Biochemist: The target is an acyl carrier protein from Pedobacter: MNINQSEVLQIIATALECEPASLNLDSALGQHYNWDSFGHLSIMVALENKYNIEISEENIVKLQSVNDILNFISSQ

The starting antibody Fv, numbered sequentially along each chain, is: VH: QVQLQESGPGLVKPSQTLSLSCTVSGGSLNSFRNIFSWIRQYPGKGLEWIGYIAYFYPPKYNPSLKSRITISQHTSENQFSLKLNSVTVADTAVYYCARYRLTTVRITGNIIWGQGTMVTVSS VL: QSVLTQPPSASGSPGQSVTISCTGTSSDVGFFNDVSWYQHHPGKAPKLIISENGKRASGVPDRFSGSKSGNTASLTVSGLQAEDEAEYYCSSLGSDRQIVFGGGTKLTVL

Folding the sequences together gives this model.
């Protein structure tokens, strides 16, 4: 899947209630404002809905950083 | 088609632990897209959120009750539970379990309540 | 104790409209905080009537409507009927991702 990095950052920022500019490739679960367990699930559901994909429990555990998310969405 | 049913004792003595279960039918606890919650209503008063839990994540609790609450999932029985320690008469309420469904970046969409179970704390 | 502020009561005659307010902080009823409304008849489970500030739940008549402006959400019941007599609660996912409720409004149909 071809992806727009700024689109993915906007989705993550909306789920975390933060500015997209506060995020970078290393931003991750437990390491960024509002990126706790609930924030993470909110990101996962938002990505599923936006890209019409299914994210498994195994992948939710693996997808911890912005970079991880970008690579995963690209491979879909 | 998802249904929730609370079960547990209707009467609990002060200082004991209140234990309630919520059985989920027509759906599964094993979806991170569902958040399961306990809520109570005091006699003649409004609703108070107790806490919620999602599959494979630790629960989140109302800070005012946090030191006394444990919410757990029992996925093999398709149930989740509430334990409230050291109850007093002030814990007398109707207890509801509920399901919230994550459908967007925020909690919205279908929210399903159980029928409620009355718990009286009395000597 | 309720985090969100609702009037304790409201009333109207059959066929009229009534609006119930729900006010909170910008962290509880702000741009990012979708408000839901529940109808509660005594002895029954609360029933979702409005989600996402104004989206009617399945089977809810279109005389129920919701909106949000600033830090106040509103539930409007038009064409009041006797069956609308109930308690109405607003709710949102508030600060620190805690679920919060209003204190409830007892709607009386005169």

Structural biologist: Every structure and binding effect we discuss is computed, not measured.

Biochemist: What happens with VL F32Y in CDR-L1 and VL R97H in CDR-L3?

Structural biologist: The design comes out ahead of the start in the prediction. Tyrosine keeps phenylalanine's contact with target E17, adds C18 and hydrogen-bonds to E19. Histidine gives up arginine's hydrogen bond to the target A15 backbone, but stays against N34, reaches F38 and hydrogen-bonds to D36. Both rings combine packing with polar bonding, so either could help. This becomes the current lead.

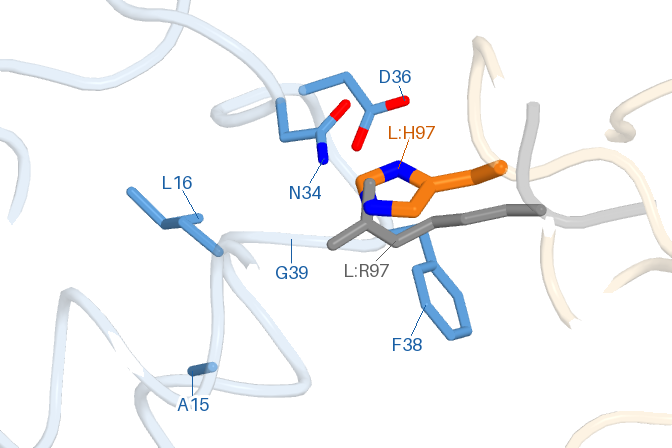
VL R97H near target A15, N34, D36 and F38, with the old side chain gray, the new one orange and target residues blue. These views use one predicted model apiece and draw its polar contacts as dashes; the text goes by what most predictions agree on, which may be fewer bonds.

Biochemist: What about VH F32L in CDR-H1, VH T104S in CDR-H3 and VL H97Y?

Structural biologist: Computed binding goes down sharply. In the current lead, VH F32 lies against hydrophobic target L41, V45 and I60, VH T104 only grazes the surface, and VL H97 bonds to target D36. Leucine may cover that patch poorly, or tyrosine may not fit, but no reliable pose emerges to tell us.

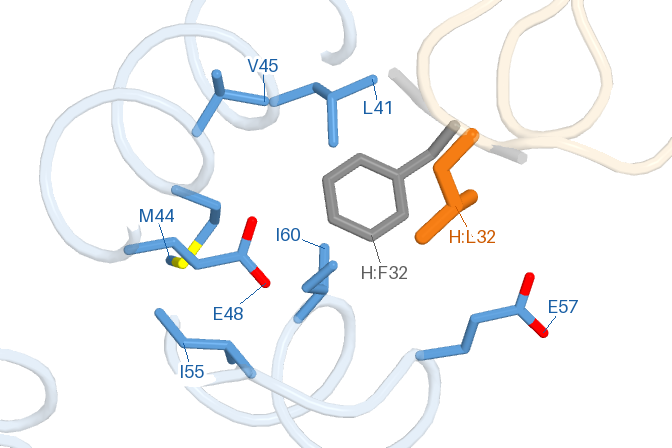
VH F32L beside target L41, V45 and I60.

Biochemist: And VH R33N, in CDR-H1, with VL H97W?

Structural biologist: That falls far behind in the prediction, again without a trustworthy structure. Asparagine cannot reproduce arginine's salt bridge to target E48, and tryptophan is much bulkier than the histidine beside target D36 and F38. Either could be responsible.

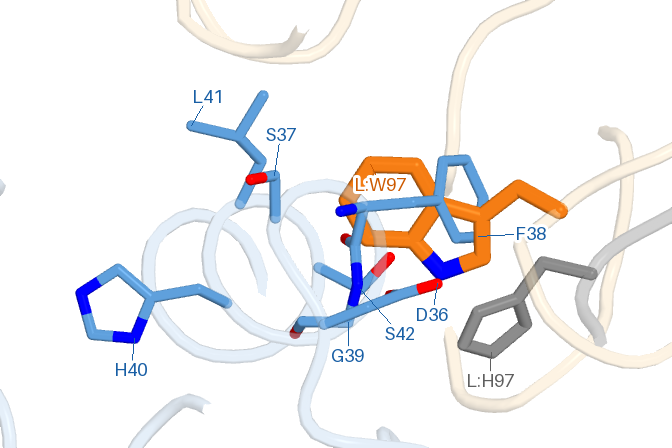
VL H97W laid onto the earlier design's pose, near target D36, F38 and G39.

Biochemist: How does VH N30T in CDR-H1 fare with VH F56L and Y57L in CDR-H2?

Structural biologist: Computed binding goes up, and we keep all three. VH 30 still just brushes target E57. VH 56 moves from E57 to V61, a natural hydrophobic partner for leucine, while VH L57 retains target S37 and L41 and adds H40. The VH P58 backbone gains a hydrogen bond to target S37, though VL Y32 loses target E17 and E19. The smaller side chains may let the loop settle better.

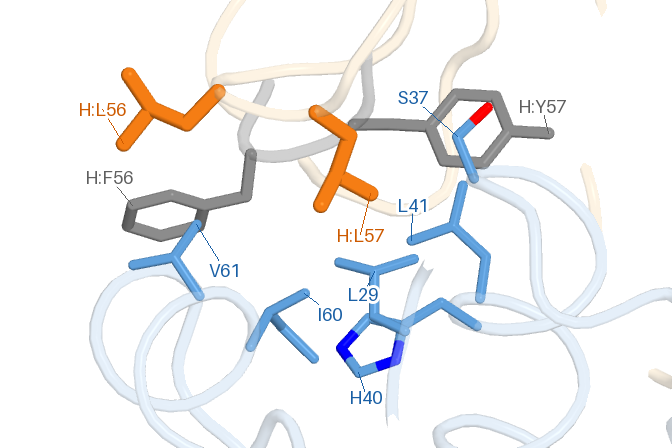
VH Y57L and F56L near target S37, H40, L41 and V61, with the old binder laid onto the new pose.

Biochemist: Suppose we take VH T30S with VL S95R, in CDR-L3.

Structural biologist: It is level with the current lead in the prediction, so neither stays. VH 30 remains marginal. The backbone hydrogen bond from VL 95 to target N34 disappears, and arginine finds no lasting partner, so that bond seems dispensable here.

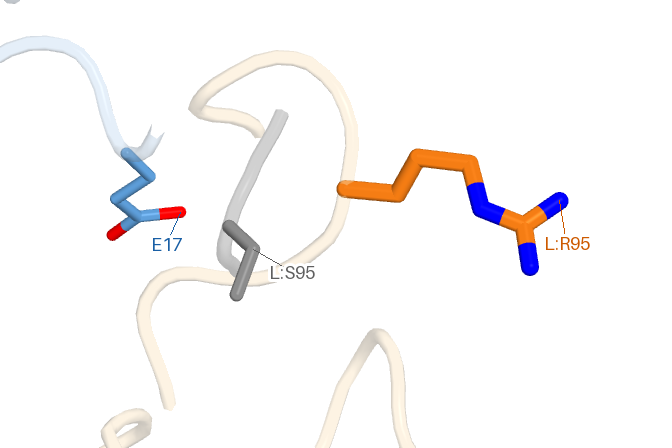
VL S95R with target E17.

Biochemist: What do VH I35P, by CDR-H1, and VL D96N, in CDR-L3, do?

Structural biologist: The pair comes out behind in the prediction. Proline still touches target F38 and L41, as isoleucine does, and VL 96 stays peripheral. Despite new contacts elsewhere, VH F32 loses target V45 and E48. Proline's constrained backbone might shift the loop, but that is an inference.

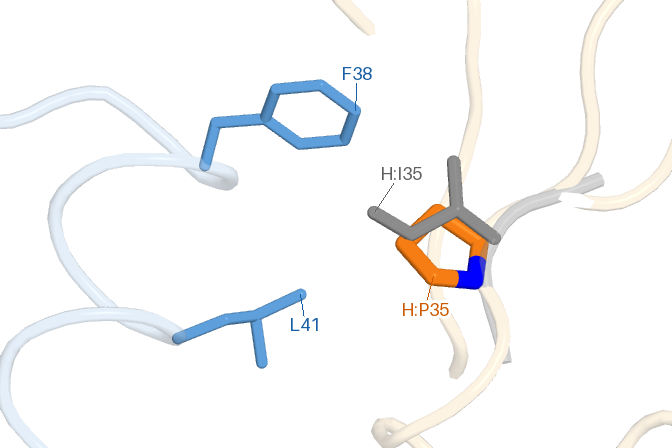
VH I35P against target F38 and L41.

Biochemist: How about VH Y52D in CDR-H2 with VH T104I?

Structural biologist: Computed binding goes down a long way. Tyrosine rests against target F38, whereas aspartate makes no stable contact, and VH F32 and L57 also lose contacts. Isoleucine now meets target N49, and VH R33 and R106 form new salt bridges, evidently without compensating. I suspect the exchange of an aromatic ring for a charge beside hydrophobic F38.

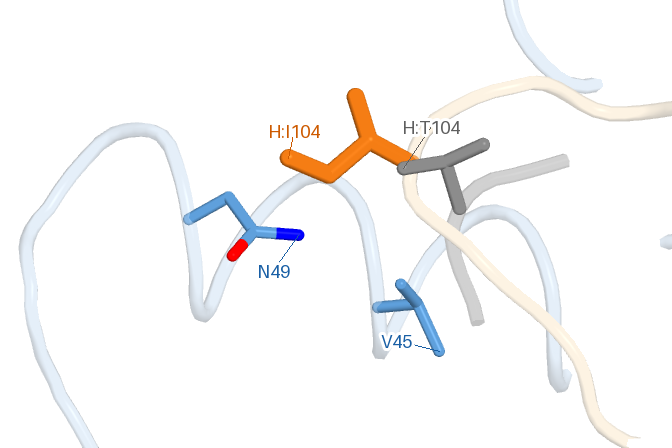
VH T104I near target V45 and N49.

Biochemist: What follows from VH T30D and F32Y?

Structural biologist: Computed binding is about unchanged, and the current lead stands. Aspartate hardly reaches target E57, like threonine. Tyrosine keeps target L41, E57 and I60, loses V45, and hydrogen-bonds to E48 instead of packing against it. That looks like an even trade.

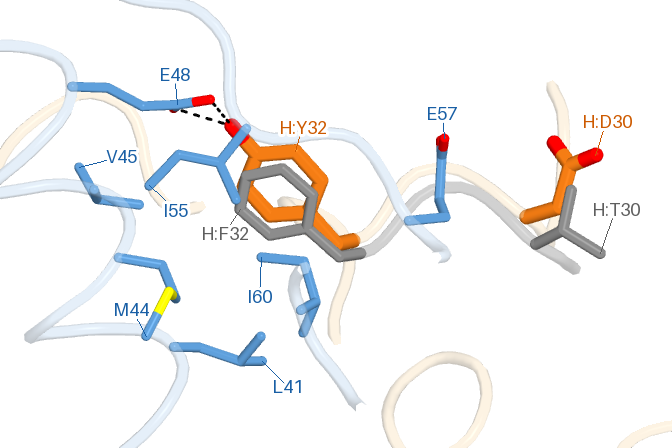
VH F32Y and T30D near target L41, V45, E48, E57 and I60.

Biochemist: And VH R33Y together with VH I35V?

Structural biologist: This design lands behind in the prediction. Tyrosine swaps the salt bridge to target E48 for a hydrogen bond and lies against L41, V45 and I60, while VH F32 loses V45. The shorter valine leaves target F38 and scarcely reaches L41. Thinner packing there may matter, although the replacements are not separated.

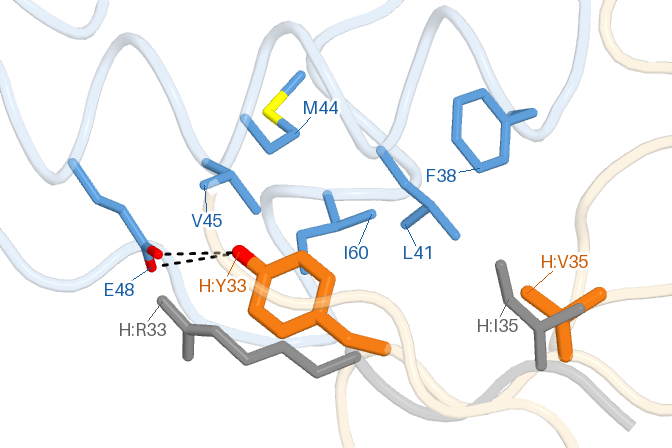
VH R33Y and I35V near target F38, L41, V45, E48 and I60.

Biochemist: What is the result of VH T30Y with VH V105L in CDR-H3?

Structural biologist: It ties in the prediction, so neither is retained. Even tyrosine at VH 30 only skims target E57. Leucine settles against target S42 and A46, where valine makes little contact, but VH F32 loses target V45 and E48, perhaps cancelling the gain.

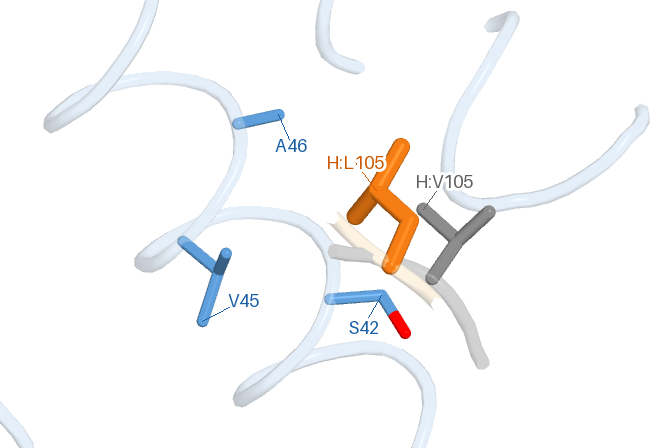
VH V105L near target S42, V45 and A46.

Biochemist: Take VH S31R in CDR-H1, with VH P58Y and K60Q around CDR-H2.

Structural biologist: Computed binding holds steady, and we keep the current lead. Arginine, like serine, barely engages target E57. Tyrosine preserves the backbone bond to target S37 and packs against D36 and S37. Glutamine replaces lysine's salt bridge to target D36 with hydrogen bonds to D36 and the S37 and F38 backbone. A richer network brings no evident advantage.

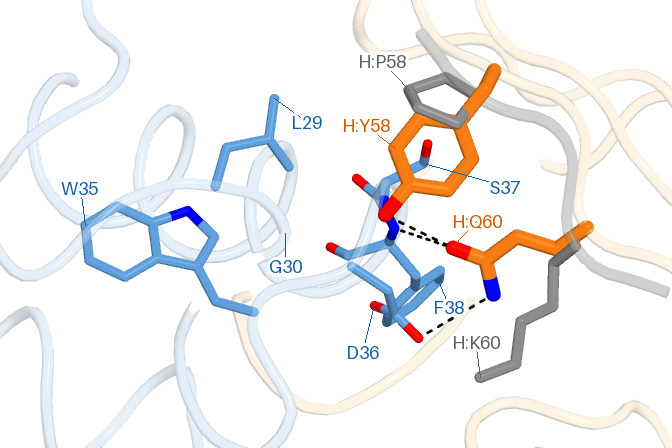
VH K60Q and P58Y beside target D36, S37 and F38.

Biochemist: What about VH F32W and K60I?

Structural biologist: Computed binding goes up, making this the current lead. Tryptophan keeps phenylalanine's contacts, adds target M44 and forms hydrogen bonds involving the I55 backbone and E57. Its larger ring and NH plausibly suit a hydrophobic patch with a polar rim. Isoleucine gives up the salt bridge to pack against target D36, S37 and F38. The pair shares the credit.

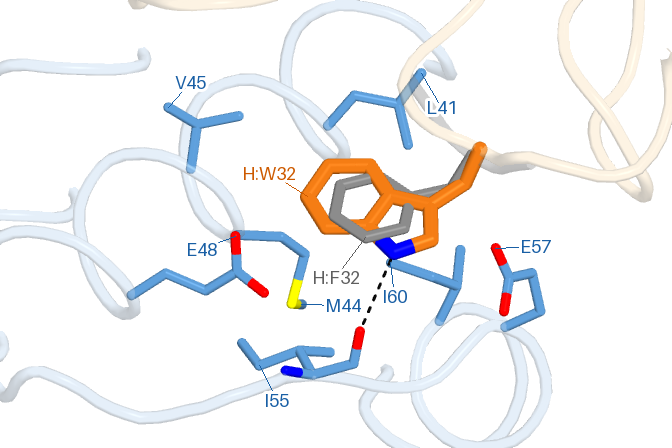
VH F32W among target L41, M44, V45, I55, E57 and I60.

Biochemist: How do VH S31T, VH Y55I in CDR-H2 and VL H97F compare?

Structural biologist: Together they come out behind in the prediction. Threonine gains a hydrogen bond to target E57, but isoleucine largely loses tyrosine's packing on that residue. Phenylalanine touches target N34, F38 and G39, yet cannot make histidine's hydrogen bonds to N34 and D36. Either loss could outweigh the gain.

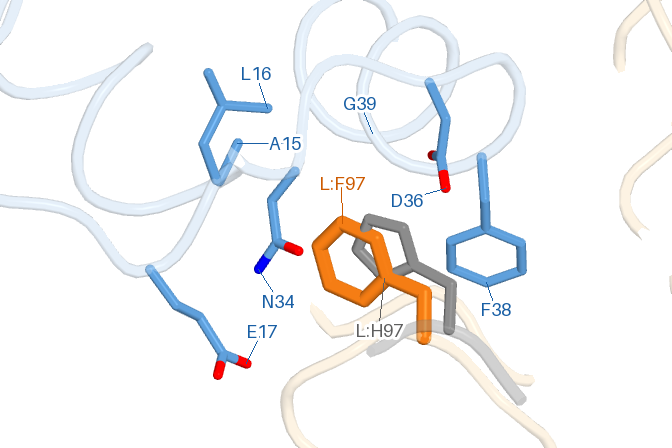
VL H97F near target N34, D36, F38 and G39.

Biochemist: And VH W32I with VL H97D?

Structural biologist: Computed binding goes down steeply, with no dependable pose. Isoleucine lacks the broad ring that covers target L41, M44 and V45, and aspartate would bring negative charge near target D36. Both are plausible causes.

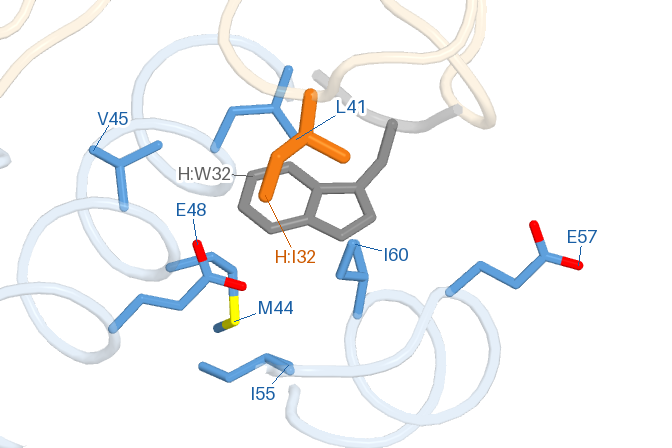
VH W32I near target L41, M44, V45 and I60.

Biochemist: What comes of VH R33A with VH V105Y and I107R in CDR-H3?

Structural biologist: The prediction puts it even with the current lead, which stays. Alanine loses the salt bridge to target E48. VH 105 shifts from target S42 and A46 to T14 and A15, while arginine keeps isoleucine's contact with F38 and pairs with E17. VL H97 loses its bond to target N34. Gains may offset losses, so the E48 bridge appears replaceable.

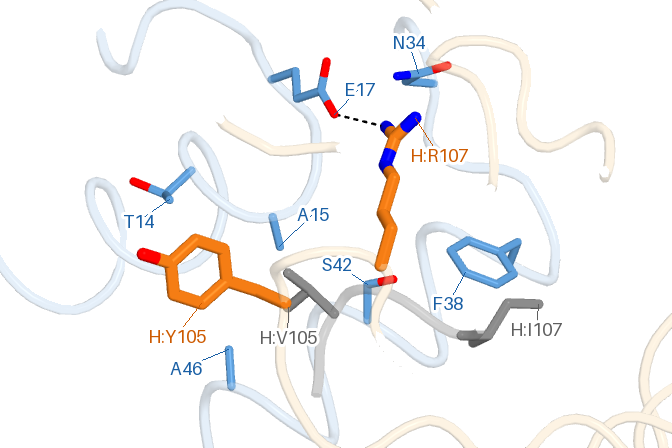
VH V105Y and I107R near target T14, A15, E17 and F38.

Biochemist: What about VL N33K in CDR-L1 and VL Q98H in CDR-L3?

Structural biologist: This comes out ahead in the prediction, and both are kept. Neither original residue holds a consistent target contact, nor does the new histidine. Lysine, long and positively charged, forms a salt bridge with target E17, the likelier explanation, though it is not examined alone.

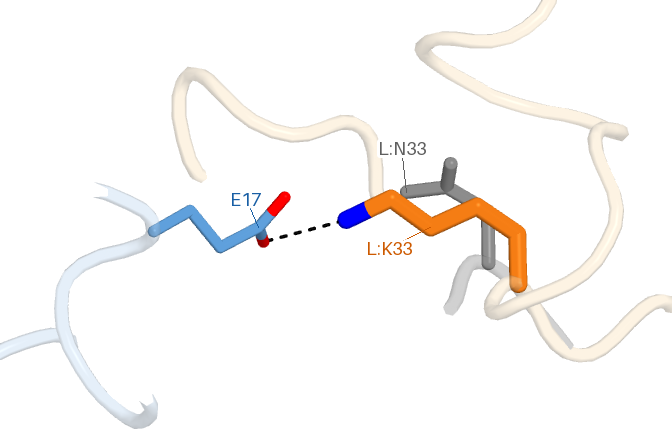
VL N33K with target E17.

Biochemist: Which design is best overall?

Structural biologist: That last one, far ahead of the start in the prediction and with a confidently modelled interface. It carries VH N30T, F32W, F56L, Y57L and K60I, plus VL F32Y, N33K, R97H and Q98H.

Its sequence is: VH: QVQLQESGPGLVKPSQTLSLSCTVSGGSLTSWRNIFSWIRQYPGKGLEWIGYIAYLLPPIYNPSLKSRITISQHTSENQFSLKLNSVTVADTAVYYCARYRLTTVRITGNIIWGQGTMVTVSS VL: QSVLTQPPSASGSPGQSVTISCTGTSSDVGFYKDVSWYQHHPGKAPKLIISENGKRASGVPDRFSGSKSGNTASLTVSGLQAEDEAEYYCSSLGSDHHIVFGGGTKLTVL

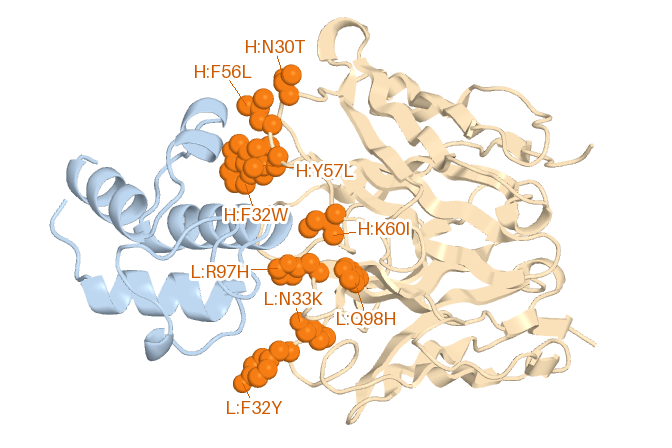
The whole final complex, with the target pale blue, the binder pale orange and side chains that differ from the start as orange spheres.

Biochemist: So what does this target want from a binder?

Structural biologist: The predictions favor hydrophobic coverage of the target helix running through F38, L41, M44 and V45. That means a large aromatic at VH 32, with tryptophan in the best design, and VH I35, Y52, L102, I107 and VL L93 around target F38. Leucines at VH 56 and 57 and isoleucine at VH 60 extend the packing, while VH Y55 rests on target E57.

At the acidic edges, they favor histidine at VL 97, bonding to target N34 and D36, and lysine at VL 33 for target E17. VH 30 tolerates varied side chains, and extra contacts alone do not ensure better computed binding.

They disfavor aliphatic residues at VH 32, aspartate at VH 52, proline or valine at VH 35, and phenylalanine, tyrosine, tryptophan or aspartate at VL 97. Each appears only alongside other replacements, so these cautions remain inferences.